User: How can a nanobody grip a surface where hydrophobic side chains lie among charged and polar loops? Covering the first kind tends to help, but burying the second costs their contact with water. My target is a thioredoxin domain-containing protein from Chitinophaga.

Target: MRRWMFLLMCLPSLLKAQTNTNTNTNTPPYKQYSIISPAPLTLYDGHTFSKNDLPRNKPVIVFLFSVECDHCAHMTEEIIKNIGQFKNATLLMVTPFKLDRMKAWYDEYHIGNYPNIIMAAEPTRQIVYYYDLKNFPGVYIYDKKHKLVADYEGTVKLETLLKHL

Starting nanobody: QVQLVESGGGLVQAEGSLRLSCLVSGDISDYFIMGWYRQAPGKQREFVARIIKAGIPSYADSVRGRFTISKDNSKKTLYLQMGSLQPEDTAVYYCRLYDDDDYWGQGTQVTVSS

Predicted structure:
């Protein structure tokens, strides 16, 4: 009698072991170039802002948010509550919603009080395509040379953001 | 080390005007934010107006349409033109330069009487 019980080994592990190997044709622009989105942004008063207007010698946290996203609201509240821990970084907060919707958020959170927070609208959604964002919020962390060092989608703990600063 | 010196504060009647100046010991064209903040007694310091490096002004809702921020790079001076002043504008006004470093002036008192 031959024992045929040697085939109990789990084989499905290989399906999850496939790495997210990116090619240049399938790599999102933000990973391919490792730079902050070049999309022109609209500030509260309607003026245009771009990545070249950012402080050059500080880390940048790009925070893509929806004005309808509860996780985005919670992260905004946590950042503001702990703003002193972000003093050495620029927080670039961008929404693809229309300017009037962004203004309501800006006013609610008193964003003008925080010089290291820049809040802008990008209603053409170029920034959403640049980051290939699937789920709000999107968080993209850049070093002092403005090179990409980390990226996250969805809920991100404050301590995770801070360890890159 | 950059030094900031505010001037132009004082006592003014309601509906009056005042111009604040902030003289900077260095070149002001290199800062990301050049701005004015204010602090009333017993309150936290609050944003009033700022210019971002690209020359973009922004204002707090409470002063929009009444105050105008400007700068003169050749005079190394940041200005706040305050019009239609009200008693609630009474505060110590501070200028701020922000980029890699964060500099504050000593403040200048503005008092608006009825």
């Amino acid at each position: 009698m031959r024992r045929w019980m040697f085939l109990l080994m789990c084989l499905p592990s290989l399906l999850k072991a496939q790495t997210n190997t990116n090619t240049n044709t399938n790599t999102p622009p933000y990973k391919q170039y490792s730079i902050i989105s070049p999309a022109p942004l609209t500030l509260y008063d309607g003026h245009t802002f771009s990545k070249n207007d950012l402080p050059r010698n500080k880390p940048v946290i790009v925070f893509l948010f929806s004005v309808e996203c509860d996780h985005c609201a919670h992260m905004t509240e946590e950042i503001i509550k702990n703003i002193g821990q972000f003093k050495n970084a620029t927080l670039l907060m961008v929404t693809p919603f229309k300017l009037d919707r962004m203004k309501a958020w800006y006013d609610e959170y008193h964003i003008g009080n925080y010089p290291n927070i820049i809040m802008a609208a990008e209603p053409t959604r170029q920034i959403v395509y640049y980051y290939d964002l699937k789920n709000f919020p999107g968080v993209y962390i850049y070093d002092k040379k403005h090179k990409l060092v980390a990226d996250y989608e969805g809920t991100v703990k404050l301590e995770t953001l801070l360890k890159h600063l | 080390q950059v030094q900031l010196v505010e001037s132009g504060g004082g006592l003014v009647q309601a509906e009056g005007s005042l111009r604040l100046s902030c003289l900077v010991s260095g070149d002001i064209s290199d800062y990301f934010i050049m701005g004015w903040y204010r602090q009333a007694p017993g309150k936290q310091r609050e944003f009033v107006a700022r210019i971002i490096k690209a020359g973009i002004p922004s204002y707090a809702d409470s002063v929009r349409g009444r105050f105008t921020i400007s700068k003169d790079n050749s005079k190394k001076t940041l200005y706040l033109q305050m019009g239609s002043l009200q008693p609630e504008d009474t505060a110590v006004y501070y200028c701020r330069l922000y980029d890699d470093d964060d500099y504050w002036g000593q403040g200048t008192q503005v008092t608006v009487s009825s």

Model: It needs to fit closely while supplying partners for the polar groups it covers. All the structures and outcomes here come from computation, and none has been measured in an experiment.

User: What happens with proline 57 to phenylalanine in the binder's CDR2, together with arginine 96 to threonine in CDR3?

Model: The pair brings a large predicted loss. In the starting design, Pro57 rests against target His47 and Arg96 against target Pro115. The mutant cannot be placed reliably on the target, so its new contacts are unknown, and neither substitution can be blamed alone.

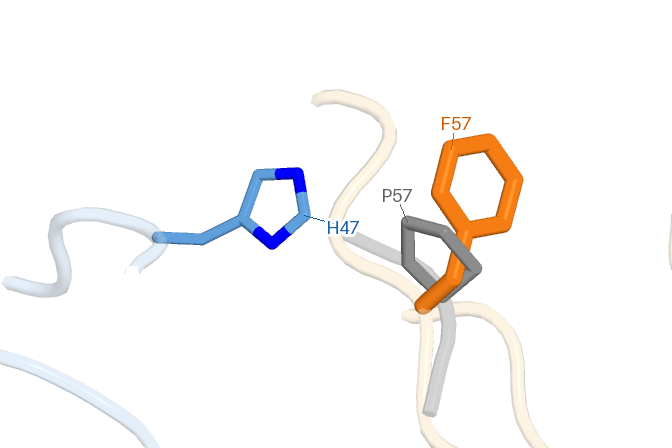
Proline 57 to phenylalanine, overlaid on the earlier pose near target His47, with the old side chain gray, the new one orange and the target blue. Throughout, dashed lines are the polar contacts of just the one model drawn; the text goes by what most predictions agree on, which may be fewer bonds.

User: And lysine 53 to glycine, in CDR2?

Model: It is predicted to diminish binding sharply. Lys53 sits near the like-charged target Arg56, so removing it might seem helpful, yet no dependable binding arrangement emerges. The contacts do not explain this result.

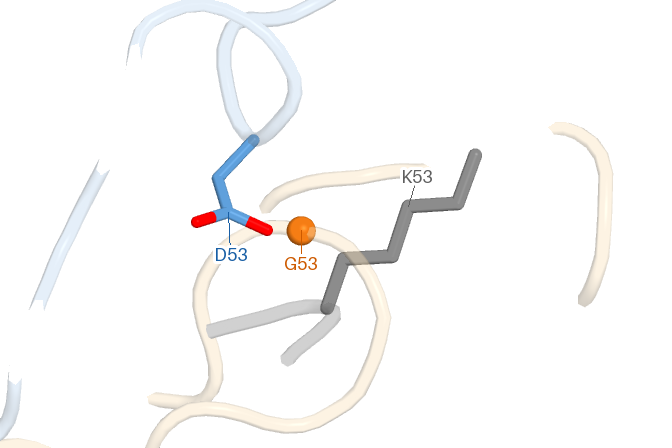
Lysine 53 to glycine, beside target Asp53.

User: What about tyrosine 98 to arginine, in CDR3?

Model: A large predicted loss follows. Tyr98 hydrogen-bonds to target Lys58 and lies against target Pro115 and Asn116. The mutant's position is uncertain, but a flexible, charged chain may be a poor replacement for that ring.

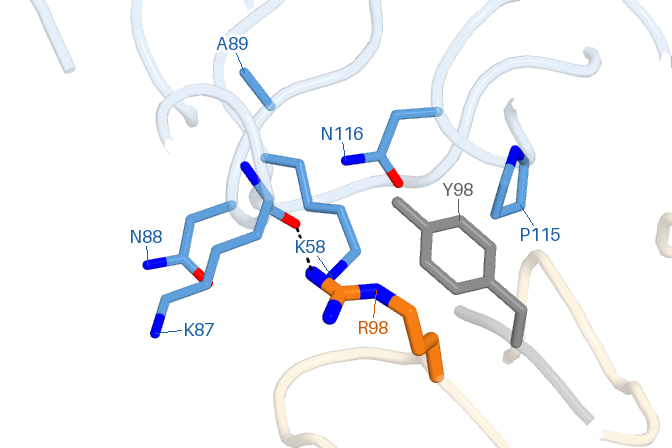
Tyrosine 98 to arginine, near target Lys58, Pro115 and Asn116.

User: How does isoleucine 52 to threonine fare?

Model: Predicted binding falls steeply. Ile52, in CDR2, only grazes target Leu43, Phe49 and Ile118, but all are hydrophobic. A smaller, polar side chain plausibly suits that patch less well, though there is no trustworthy complex to confirm it.

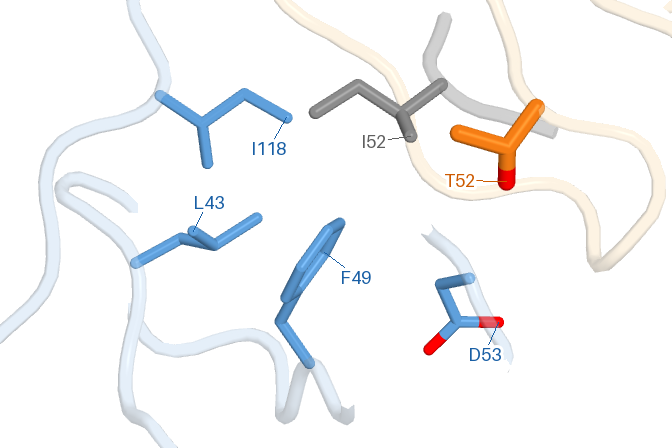
Isoleucine 52 to threonine, near target Leu43, Phe49 and Ile118.

User: And arginine 50 to tryptophan, also in CDR2?

Model: That is a large predicted loss. Arg50 lightly contacts target Tyr106 and several residues from Gly112 to Ile118. The mutant finds no settled placement, perhaps because a rigid indole cannot fit where a slender hydrogen-bond donor does.

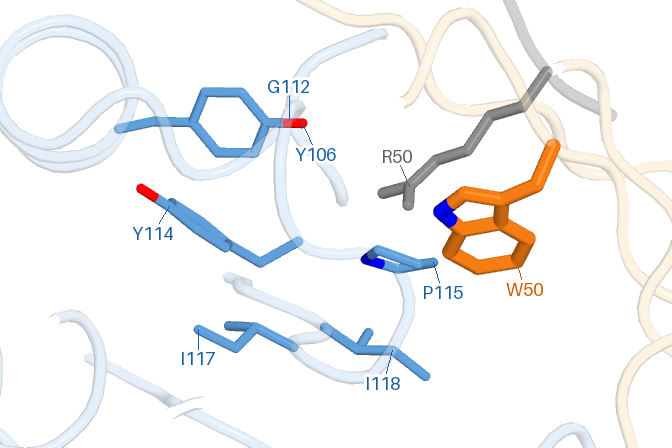
Arginine 50 to tryptophan, near target Tyr106, Tyr114, Pro115 and Ile117.

User: What does phenylalanine 32 to valine do in CDR1?

Model: It is predicted to diminish binding greatly. Phe32 nestles against target Phe49, Leu54, Pro55 and Ile118. Valine is also hydrophobic but probably too short to span this patch, and the mutant's docking is unresolved.

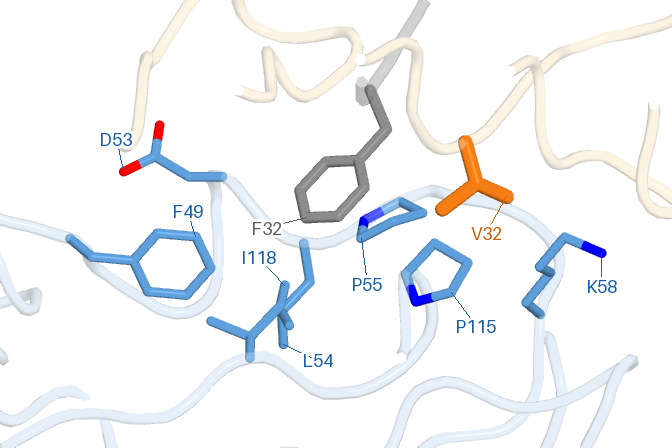
Phenylalanine 32 to valine, among target Phe49, Leu54, Pro55 and Ile118.

User: And phenylalanine 32 to leucine with isoleucine 52 to alanine?

Model: Together they give a large predicted loss, so the starting design remains the current lead. Both original side chains face target Phe49 and Ile118, and shrinking them may leave that surface poorly covered. No reliable complex emerges, and their shares cannot be separated.

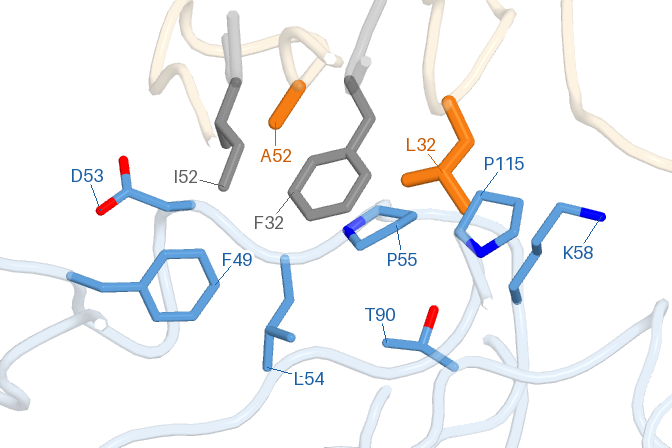
Phenylalanine 32 to leucine and isoleucine 52 to alanine, near target Phe49, Leu54 and Pro55.

User: What about isoleucine 33 to alanine in CDR1, with tyrosine 59 to histidine in CDR2?

Model: This mutant shows a large predicted gain and becomes the current lead, with both substitutions carried forward. Where Tyr59 only brushes target Asp45, His59 hydrogen-bonds to it through both backbone and side chain. Ala33 eases away from target Pro115, which Ile33 presses against.

Nearby, binder Phe32 trades target Leu54 and Ile118 for Lys58, Ala89 and Thr90, while binder Phe47 loses a backbone hydrogen bond to target Asn113. Better polar pairing and a reseated CDR1 may both contribute, but neither substitution earns the credit alone.

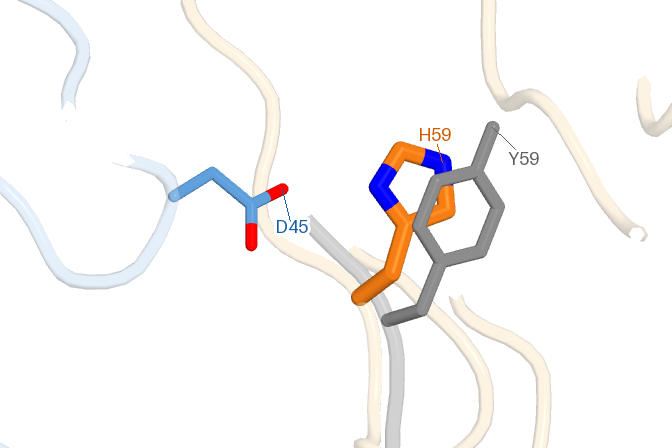
Tyrosine 59 to histidine, beside target Asp45.

User: On that lead, what does tyrosine 98 to glutamate do?

Model: It causes a large predicted loss. Tyr98 now lies against target Lys87, Pro115 and Asn116. Glutamate could in principle pair with the lysine, but no convincing complex forms, suggesting that the ring's broad surface matters more.

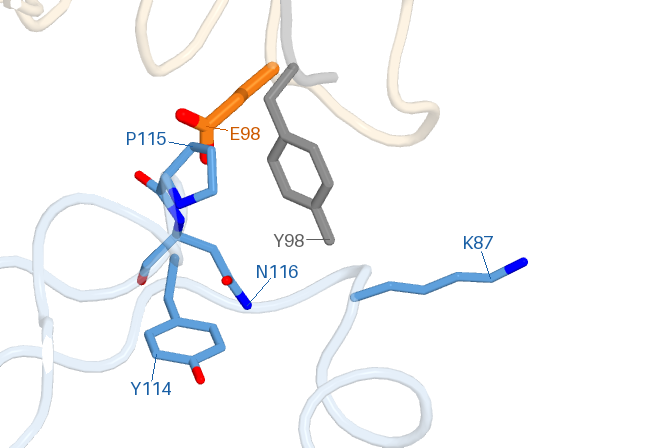
Tyrosine 98 to glutamate, overlaid on the earlier pose near target Lys87, Pro115 and Asn116.

User: And tyrosine 98 to arginine in this background?

Model: Again it is predicted to diminish binding severely. The ring's packing on target Lys87, Pro115 and Asn116 is given up, with no clear arrangement in its place. Neither charge appears able to stand in for tyrosine.

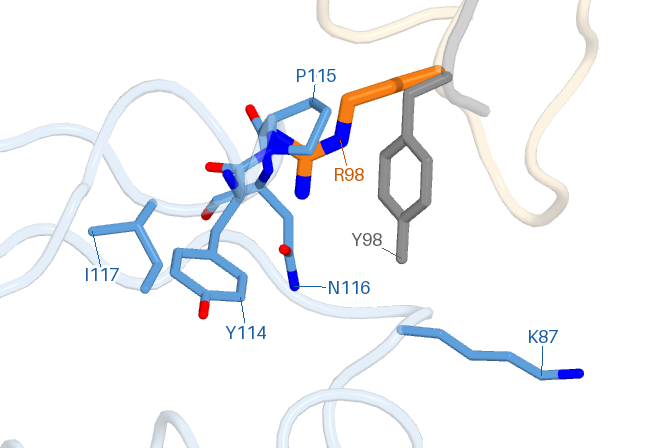
Tyrosine 98 to arginine, overlaid on the earlier pose near target Lys87, Pro115 and Asn116.

User: What about isoleucine 56 to phenylalanine plus serine 58 to tyrosine, both in CDR2?

Model: The predicted loss is large. Ile56 fits against target Leu43, His47, Phe49 and Asp53, while Ser58 skims target Tyr44, Asp45 and Tyr106. Added rings may crowd this face, but the mutant's placement is uncertain and either could be responsible.

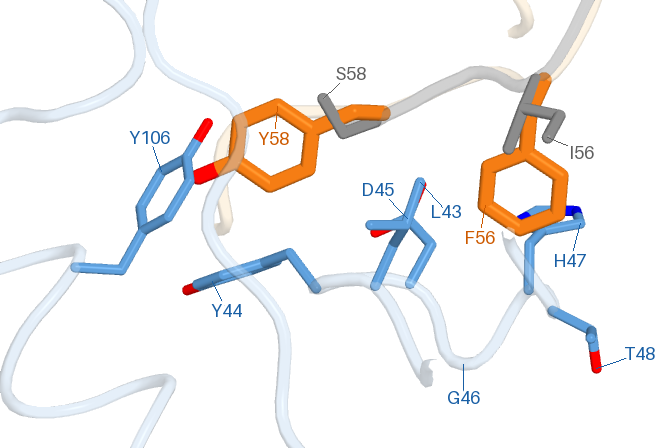
Isoleucine 56 to phenylalanine and serine 58 to tyrosine, overlaid on the earlier pose near target Leu43, Tyr44, His47 and Tyr106.

User: How does alanine 33 to valine compare?

Model: It produces a large predicted loss. Valine restores closer packing on target Pro115, but binder Phe32 leaves target Lys58, Ala89 and Thr90 and returns to Ile118. Backbone hydrogen bonds seen in the starting design also reappear. Extra bulk here seems to push the interface back toward its original seating.

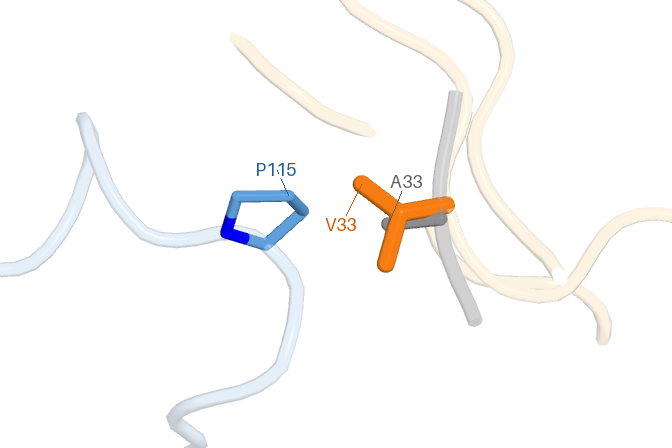
Alanine 33 to valine, beside target Pro115.

User: And aspartate 100 to tyrosine, in CDR3?

Model: Binding is predicted to diminish greatly. Tyrosine keeps the contact with target Asn88 but forfeits the salt bridge to target Lys58. Binder Arg50 also loses its hydrogen bond to the backbone of target Tyr114. The negative charge probably matters here.

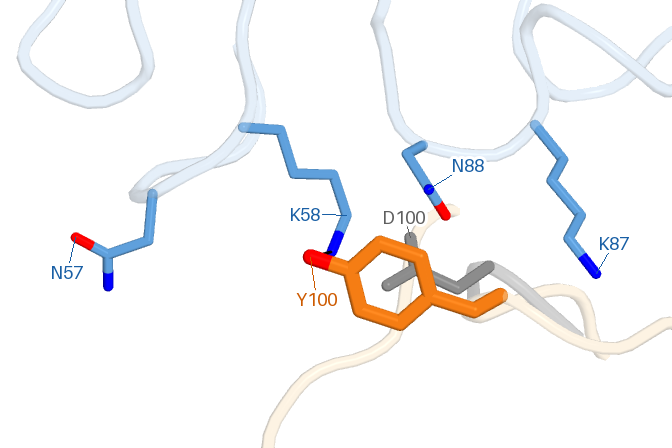
Aspartate 100 to tyrosine, near target Lys58 and Asn88.

User: What about tyrosine 98 to phenylalanine?

Model: Removing just the hydroxyl gives a large predicted loss. The ring still meets target Pro115 and Asn116 but no longer Lys87, and binder Phe32 shifts back as it does in the Val33 mutant. The hydroxyl may therefore help hold the newer seating.

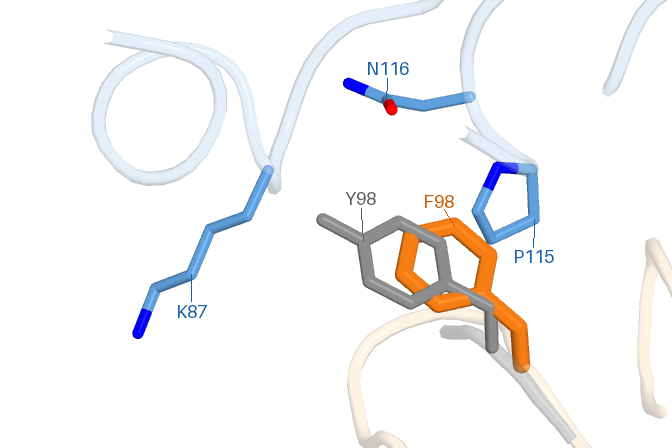
Tyrosine 98 to phenylalanine, near target Lys87, Pro115 and Asn116.

User: And serine 58 to glutamate?

Model: This is predicted to boost binding, and the mutant becomes the current lead. Serine hardly reaches the target, whereas Glu58 lies against target Tyr44 and Tyr106 and hydrogen-bonds to the latter. Its length and carboxylate apparently suit these tyrosines, outweighing lost packing between binder Ile56 and target Asp53, and between binder Asp100 and target Asn88.

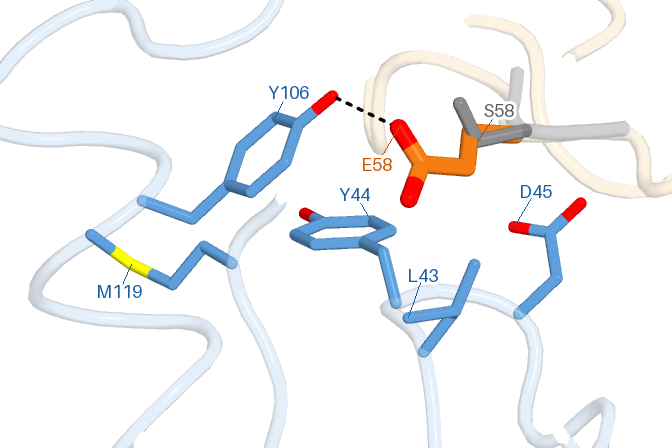
Serine 58 to glutamate, near target Tyr44, Asp45 and Tyr106.

User: What does proline 57 to tryptophan do?

Model: Predicted binding is essentially unchanged, so proline stays. Tryptophan keeps the packing on target His47 and adds a hydrogen bond to it, and binder Lys53 now meets target Asp53. However, binder Ile56 loses target Leu43 and Phe49, so the changes may cancel.

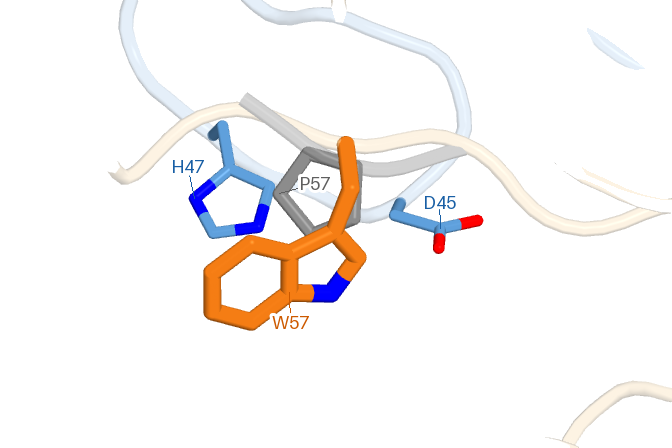
Proline 57 to tryptophan, near target Asp45 and His47.

User: And tyrosine 98 to glutamate, now that the binder has Glu58?

Model: The result is still a large predicted loss. In this lead, Tyr98 hydrogen-bonds to the backbone of target Lys87 while covering Pro115 and Asn116. Glutamate probably cannot do both jobs, and the mutant has no well-defined placement.

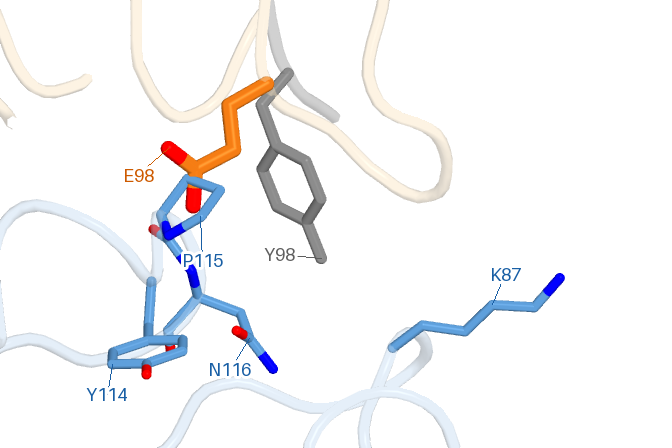
Tyrosine 98 to glutamate, overlaid on the earlier pose near target Lys87, Pro115 and Asn116.

User: What about lysine 53 to glycine on this lead?

Model: Here it yields a predicted gain and is kept. Lys53 has no lasting target contact, and glycine only grazes target Asp53 and Pro55, so the larger changes lie elsewhere. Binder Ala54 forms a backbone-to-backbone hydrogen bond with target Asp53, binder Ile56 regains that same residue, and binder Asp30 forms a salt bridge with target Arg56. In exchange, Ile56 leaves target Leu43 and His47, and binder Arg64 loses its salt bridge to target Asp45.

Glycine may let the loop approach more closely. Since the same substitution is a large predicted loss in the starting design, its benefit seems to depend on the intervening changes.

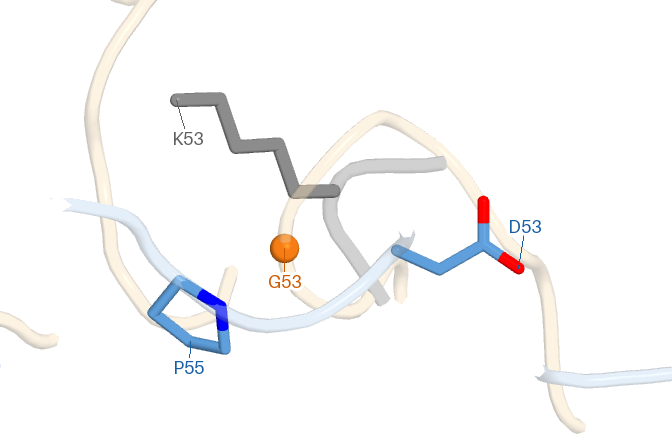
Lysine 53 to glycine, near target Asp53 and Pro55.

User: Which design comes out best, and what does this target want?

Model: The best combines isoleucine 33 to alanine, lysine 53 to glycine, serine 58 to glutamate and tyrosine 59 to histidine, for a large predicted gain over the start and a confidently modelled interface.

Final nanobody: QVQLVESGGGLVQAEGSLRLSCLVSGDISDYFAMGWYRQAPGKQREFVARIIGAGIPEHADSVRGRFTISKDNSKKTLYLQMGSLQPEDTAVYYCRLYDDDDYWGQGTQVTVSS

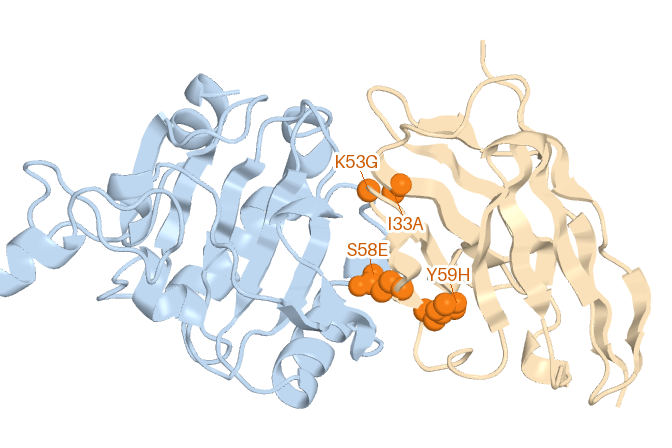
The whole final complex, with the target pale blue, the binder pale orange and side chains that differ from the start as orange spheres.

The predictions favor substantial hydrophobic side chains at binder positions 32 and 52, with Phe32 against target Pro55, Ala89 and Thr90, and Ile52 against target Phe49 and Ile118. Binder Tyr98 appears to need both its ring, on target Pro115 and Asn116, and its hydroxyl, at the backbone of target Lys87.

Around these, they favor matched polar groups: binder Arg50 for the target backbone at Tyr114, Pro115 and Ile117, Glu58 for target Tyr106, His59 for target Asp45, and Asp100 for target Lys58. Small residues are preferred at binder position 33 and, with the other substitutions present, at 53.

They disfavor shrinking the hydrophobic anchors, exchanging Tyr98 for a charged residue or phenylalanine, and putting aromatic rings in place of Arg50 or Asp100.